User: The target is a bacterial esterase: MKITNHTNYIRFMEEARSDYLEQINWPYDKLEEAGVISPVVAVSCKYKKTTSYPDLIKIITSVSKVSRAKLTLSYTMTVAEELVCTAESSHCFLDDNGKIVDIKTKMPKFYQTLQQLKKEA
The starting nanobody, numbered sequentially along its chain, is: EVQLLESGGGEVQPGGSLRLSCAASGFTFPILLMSWYRQAPGKQREWVSTITMGGDTMYAESVKGRFTISRDNAKNTLYLQMSSLRAEDTAVYYCAAVDEDSDLSLDAYYWGQGTLVTVKP

In silico complex, binder last:
Amino acid sequence: MKITNHTNYIRFMEEARSDYLEQINWPYDKLEEAGVISPVVAVSCKYKKTTSYPDLIKIITSVSKVSRAKLTLSYTMTVAEELVCTAESSHCFLDDNGKIVDIKTKMPKFYQTLQQLKKEA
Amino acid sequence: EVQLLESGGGEVQPGGSLRLSCAASGFTFPILLMSWYRQAPGKQREWVSTITMGGDTMYAESVKGRFTISRDNAKNTLYLQMSSLRAEDTAVYYCAAVDEDSDLSLDAYYWGQGTLVTVKP
């Protein structure tokens, strides 16, 4: 049995983020159709307990911060209801020319959805 | 004072390689995005590649598979490894950066003075 590598937690966040965006009907494909990509700007993790493959890790994703150019997501990760990791990731929005996009202007429905999800968190 | 200083330009044969560097100084806030742009004589400046502080990379279609962007966050230095160079890659290459203190700003790109890359026909 191998202890979970820190890189795997980064991968878990990527998967959770993609799933979360699908659940709210704003998958990455929909952003890309609007000419917008959302790369990672910063990631932080606080490891509470060691996990091992093949532990079943439950991840609860929520919106922590939203601005016109930045989205911050929070992640709470548990194994058998015990907290093993808390994390955040921050994302910007860029157009096809690598320039920062104002999502309130460019994608107003997406922006409104994120603002509502922040209020419910 | 914020400064971006490019280096590594020069003359090269078709199919050759060059590595550009951009040293950033004077920033008091994290540099969230660093980019390369280029401008051929008589043409408009065009985007080449961007890398985020989190390590995500993006490339213009014309350079995908030939150019590799990287950054050293500890040294605030941006790199562009160029390979399989073609005559159409001849241009002045500019370093650009965006910093942020609490939220991504829509306004301030900082620009370097440029370094000339010439690919002989």
């Amino acid at each position: 049995m191998k202890i979970t590598n820190h890189t795997n937690y980064i991968r878990f966040m990527e998967e959770a983020r993609s799933d979360y965006l699908e659940q709210i009907n704003w998958p990455y494909d929909k952003l890309e159709e609007a000419g917008v990509i959302s790369p990672v700007v910063a990631v932080s993790c606080k490891y509470k307990k060691t996990t091992s493959y093949p532990d079943l890790i439950k991840i609860i994703t929520s919106v922590s911060k939203v601005s016109r150019a930045k989205l911050t997501l929070s992640y709470t990760m548990t194994v058998a209801e015990e907290l093993v990791c808390t994390a955040e990731s921050s994302h910007c929005f860029l157009d096809d020319n690598g320039k920062i996009v104002d999502i309130k202007t460019k994608m107003p429905k997406f922006y409104q959805t994120l603002q509502q999800l922040k209020k419910e968190a | 004072e914020v400064q971006l200083l490019e280096s590594g330009g020069g003359e090269v044969q078709p199919g050759g390689s060059l590595r550009l560097s951009c040293a950033a100084s004077g920033f008091t806030f994290p540099i969230l995005l660093m980019s390369w742009y280029r401008q051929a004589p008589g043409k408009q400046r065009e985007w080449v590649s961007t890398i985020t502080m989190g390590g995500d990379t993006m490339y213009a279609e014309s350079v995908k598979g030939r150019f590799t962007i990287s950054r050293d966050n500890a040294k605030n230095t941006l790199y562009l490894q160029m390979s399989s160079l073609r005559a159409e890659d001849t241009a002045v290459y500019y370093c650009a950066a965006v910093d942020e203190d609490s939220d991504l700003s829509l306004d301030a790109y900082y620009w370097g003075q440029g370094t000339l890359v010439t690919v002989k026909p």

Reply: All structures and binding effects here are predictions; none come from measurements.

User: Does the binder mutant D103->E/L106->I/Y109->I outperform the starting design, our first reference?

Reply: No, it is predicted to underperform badly. In the reference, L106 rests against target I100 and D102, while D103 grazes target S67 and K70, and Y109 grazes target G98, K99 and I100. The mutant cannot be placed reliably, so the cause is unclear.

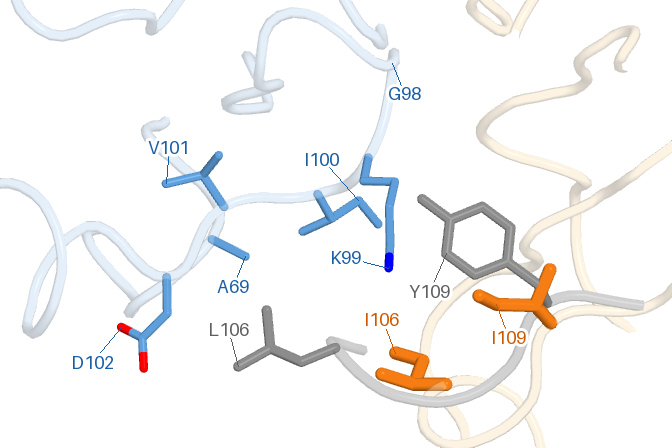
L106->I/Y109->I overlaid on the reference pose, with old side chains gray, new ones orange, and target A69 and G98 through D102 blue. Throughout, dashed lines are the polar contacts of just the one model drawn; the text counts only contacts that most of the models share.

User: Does L33->Y/Y109->V improve binding?

Reply: No, it makes predicted binding far worse. L33 in CDR1 sits against target I100, and Y109 in CDR3 brushes the same loop. Tyrosine may be too bulky at 33, but with two mutations and no dependable pose, that is only a guess.

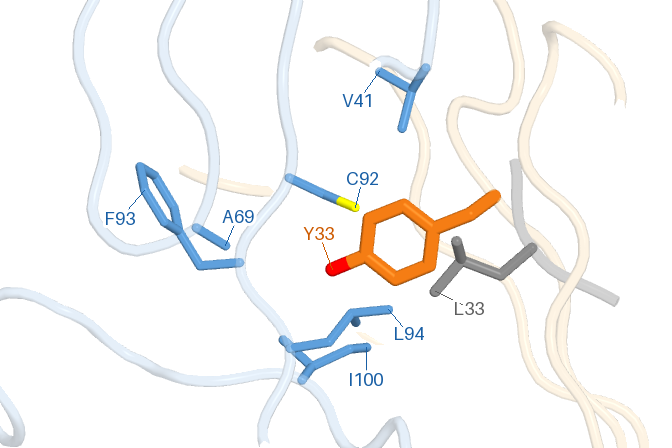
L33->Y among target V41, A69, C92, L94 and I100.

User: Would D56->I/L106->D/Y109->F strengthen the binder's grip?

Reply: No, the modelled grip weakens, and the pose is uncertain. In the reference, D56 in CDR2 touches target P39 and V40 and hydrogen-bonds to the V40 backbone. An isoleucine side chain cannot hydrogen-bond, and aspartate at 106 would bring a negative charge near target D102. Either could hurt, as could removing the hydroxyl of binder Y109.

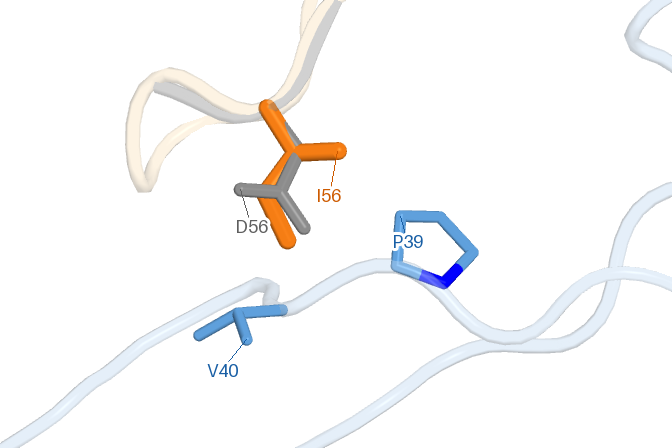
D56->I overlaid on the reference pose beside target P39 and V40.

User: Imagine a binder that differs from the reference only by S102->D/D103->L. How would its affinity compare?

Reply: Its predicted affinity is higher, and it becomes the reference. Where D103 only skimmed target S67 and K70, L103 nestles against target A69, K70 and I100, a largely nonpolar surface that plausibly suits leucine. Binder position 102 makes no lasting contact either way, so 103 is the likelier contributor. The gain comes even though L32 loses its packing with target V41, and L104 with target C92.

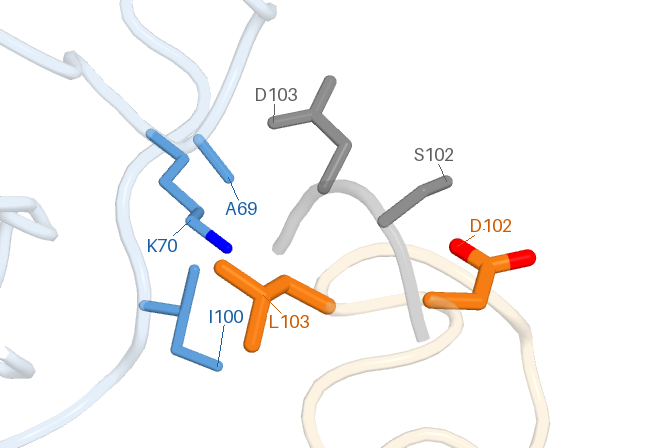
S102->D/D103->L near target A69, K70 and I100, with the previous binder overlaid on the new pose.

User: Does the L32->V/L33->H mutant outperform this reference?

Reply: No, it is predicted to underperform by a wide margin, with no trustworthy pose. In the reference, L32 lightly touches target V41 and K70, and L33 lies against target C92 and I100. Both mutants with a polar ring at 33 fare badly, suggesting that this patch prefers leucine, although each carries a second mutation.

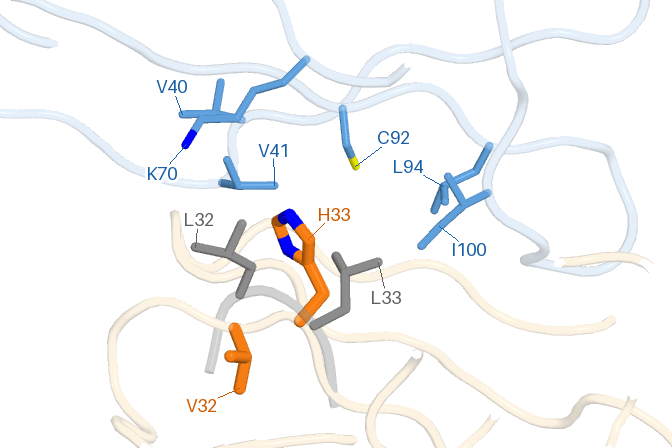
L32->V/L33->H overlaid on the reference pose near target V41, K70, C92 and I100.

User: Does G54->V improve binding?

Reply: Yes, predicted binding improves, and this mutant is the new reference. G54 in CDR2 makes a backbone-to-backbone hydrogen bond with target V41. Valine instead packs along target V40, V41 and A42, where a loop runs into a strand, so the gain probably comes from covering nonpolar surface that glycine cannot reach. Binder framework residue Y37 also gains a hydrogen bond to the target G98 backbone.

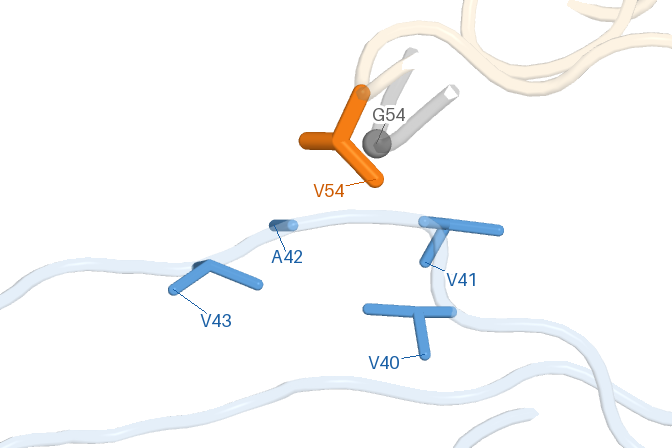
G54->V beside target V40, V41, A42 and V43.

User: Would D56->S/L103->Y strengthen the grip?

Reply: No, the predicted grip is much weaker. Serine loses the hydrogen bond that D56 makes to the target V40 backbone and hardly reaches target P39. Y103 keeps leucine's contacts with target A69 and I100 and adds K70. The lost bond is the more visible damage, but the larger ring may also fit poorly.

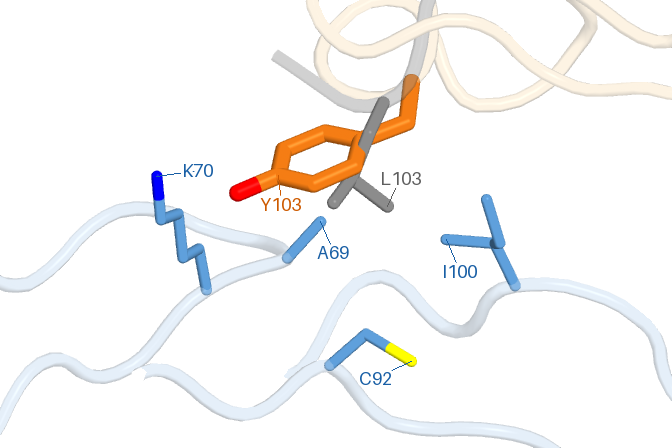
L103->Y among target A69, K70, C92 and I100.

User: Imagine the reference with only T52->N/D56->N changed. How would its affinity compare?

Reply: Its computed affinity is far lower. In the reference, T52 and D56 both touch target P39 and hydrogen-bond to the V40 backbone, with T52 also packing against target V40 and V41. No reliable pose emerges for the mutant, perhaps because both CDR2 anchors change at once.

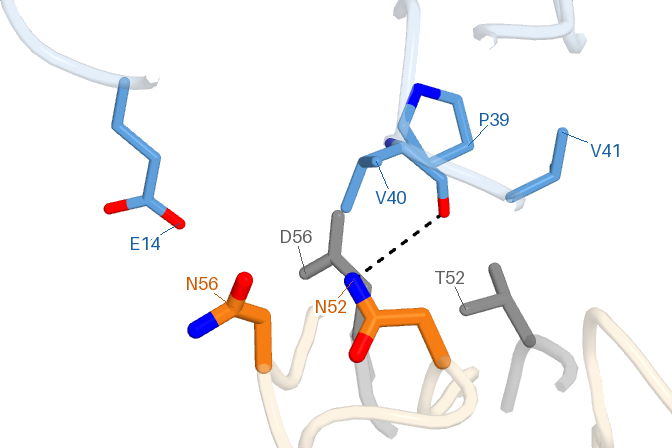
T52->N/D56->N with target E14, P39, V40 and V41.

User: Does the A108->P mutant outperform the reference?

Reply: No, they are predicted to perform alike, so the reference stays. A108 in CDR3 has no stable contact, and proline only grazes target I100. Binder Y37 and Y109 both gain packing against target K99, but added contacts do not always bring a better outcome.

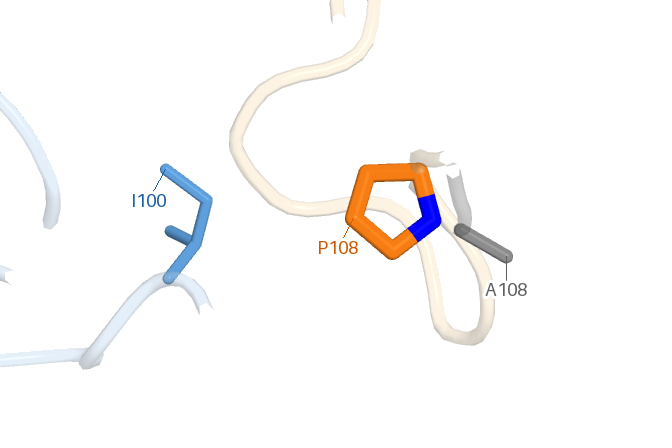
A108->P near target I100.

User: Does D56->E/L103->D/Y109->D improve binding?

Reply: No, it makes predicted binding worse. E56 preserves the contact with target P39 and the bond to the V40 backbone. D103, however, trades leucine's packing against target A69 and I100 for faint contact with S67 and A69, and D109 loses the hydrogen bond that Y109 now makes to the target G98 backbone. The CDR3 mutations look the likelier cause.

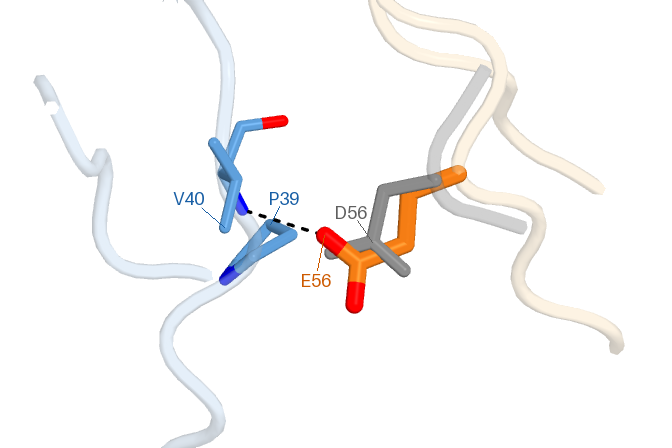
D56->E beside target P39 and V40.

User: Would D56->E/Y109->L strengthen the grip?

Reply: No, modelled binding stays roughly where it was, and the reference is unchanged. E56 again keeps aspartate's contacts, while L109 gives up the bond to target G98 and finds no steady partner. That bond seems dispensable, which points toward L103->D as the trouble in the previous mutant.

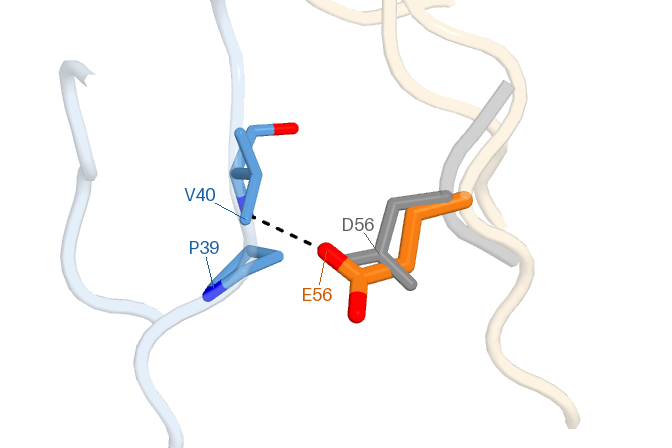
D56->E with target P39 and V40.

User: Imagine a version differing only by D56->N/M58->Q/L104->K. How would its affinity compare?

Reply: It is expected to be lower than the reference's. N56 still touches target P39 but loses the bond to the V40 backbone. M58 spans target I37, P39 and L94, whereas the more polar glutamine retains only I37. Neither leucine nor lysine at binder position 104 makes steady contact here, so the CDR2 losses offer the better explanation.

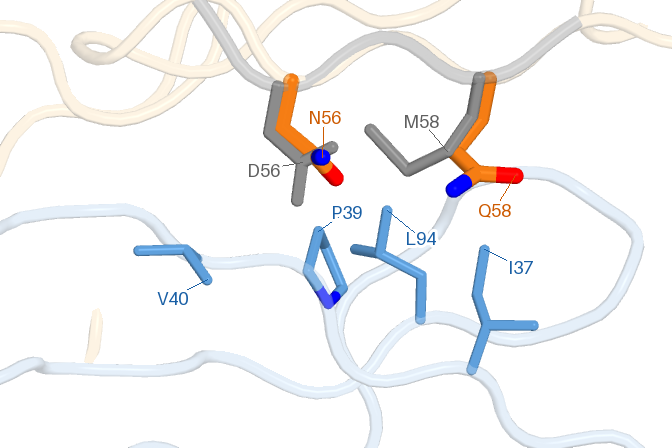
D56->N/M58->Q near target I37, P39, V40 and L94.

User: Does the D56->E/D102->V/Y109->D mutant outperform the reference?

Reply: Yes, it is predicted to outperform it and takes over as the reference. E56 keeps its hold on target P39 and V40, and binder position 102 still has no steady contact. D109 exchanges tyrosine's bond to target G98 for a salt bridge with target K99. Binder Y37, L104 and L106 also gain packing against target K99, K70 and R68, respectively.

The salt bridge may help, but Y109->D forms none in the earlier mutant with aspartates at binder positions 102 and 103. Its value therefore seems to depend on the rest of CDR3, and no single mutation can take the credit.

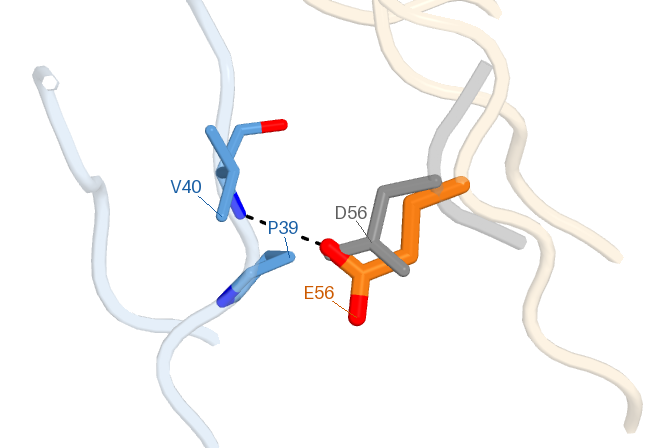
D56->E next to target P39 and V40.

User: Does L32->W/V54->L/E56->G improve binding?

Reply: No, predicted binding worsens. The larger side chains do reach farther: W32 adds target K70 to its V41 contact, and L54 extends along the target strand to V43. But G56 loses glutamate's contacts, and binder T52 loses both its packing against target P39 and V40 and its bond to the V40 backbone. Losing these anchors probably outweighs the added coverage.

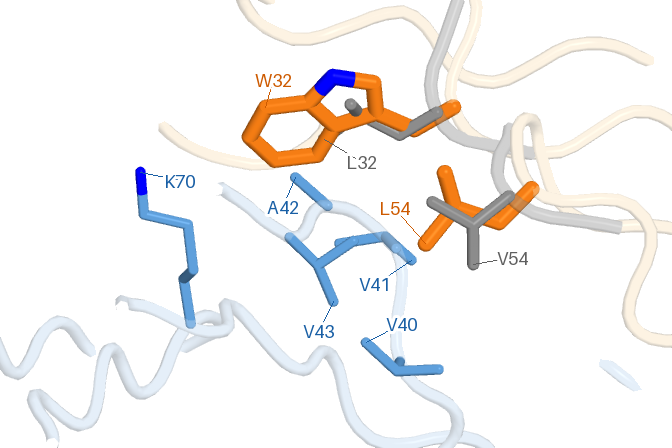
L32->W/V54->L with target V40, V41, A42, V43 and K70.

User: Would L103->D strengthen the grip?

Reply: No, it weakens the predicted grip. L103 fits against target A69, K70, C92 and I100, while aspartate holds none of them. Binder V102 picks up target A69 and I100, but binder E100 loses its salt bridge with target K70, and L104 and L106 lose target K70 and R68, respectively. This lone mutation shows that leucine is favored here, possibly because it both covers the patch and steadies CDR3.

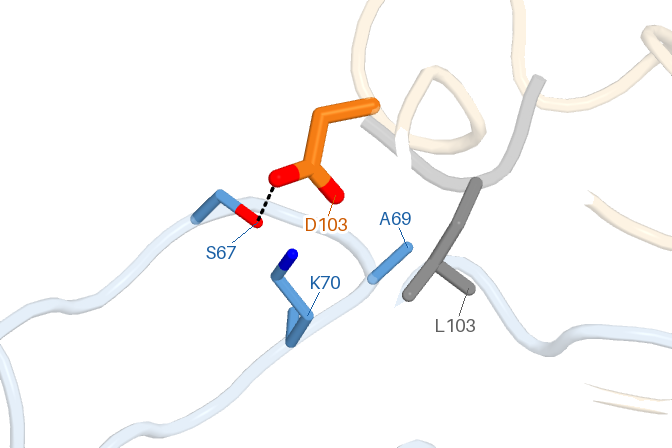
L103->D near target S67, A69 and K70, with the previous binder overlaid on the new pose.

User: Which design is best overall?

Reply: The current reference, which carries G54->V/D56->E/S102->V/D103->L/Y109->D relative to the start. It is predicted to bind far better than the starting nanobody, with a confidently modelled interface.

Its sequence is: EVQLLESGGGEVQPGGSLRLSCAASGFTFPILLMSWYRQAPGKQREWVSTITMVGETMYAESVKGRFTISRDNAKNTLYLQMSSLRAEDTAVYYCAAVDEDVLLSLDADYWGQGTLVTVKP

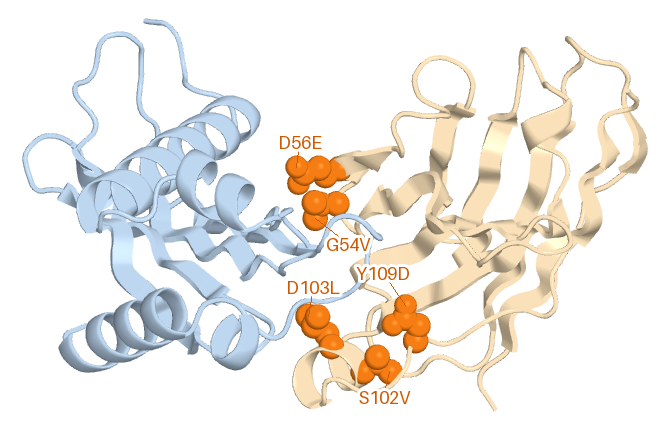
The final complex, with the target pale blue, the binder pale orange, and side chains that differ from the start as orange spheres.

User: What does this target want from a binder?

Reply: The predictions favor nonpolar packing on two patches, held in place by a few polar bonds. Along target I37 to A42, they favor valine over glycine at binder position 54, along with M58 for packing, and T52 plus aspartate or glutamate at 56 to bond with the target V40 backbone. On the patch around target A69, C92 and I100, they favor leucine at binder positions 103 and 33, with L106 alongside. Around the edges, binder Y37 and W47 meet the target loop at N97 and G98, while binder E100 and D109 pair with target K70 and K99.

The evidence is cleanest for V54 and L103, each isolated by a single mutation, and aspartate at 103 is plainly disfavored. More tentatively, since they appear only in combinations, the predictions argue against polar rings at 33, asparagine at 52, nonacidic residues at 56, glutamine at 58, tyrosine at 103, and isoleucine or aspartate at 106.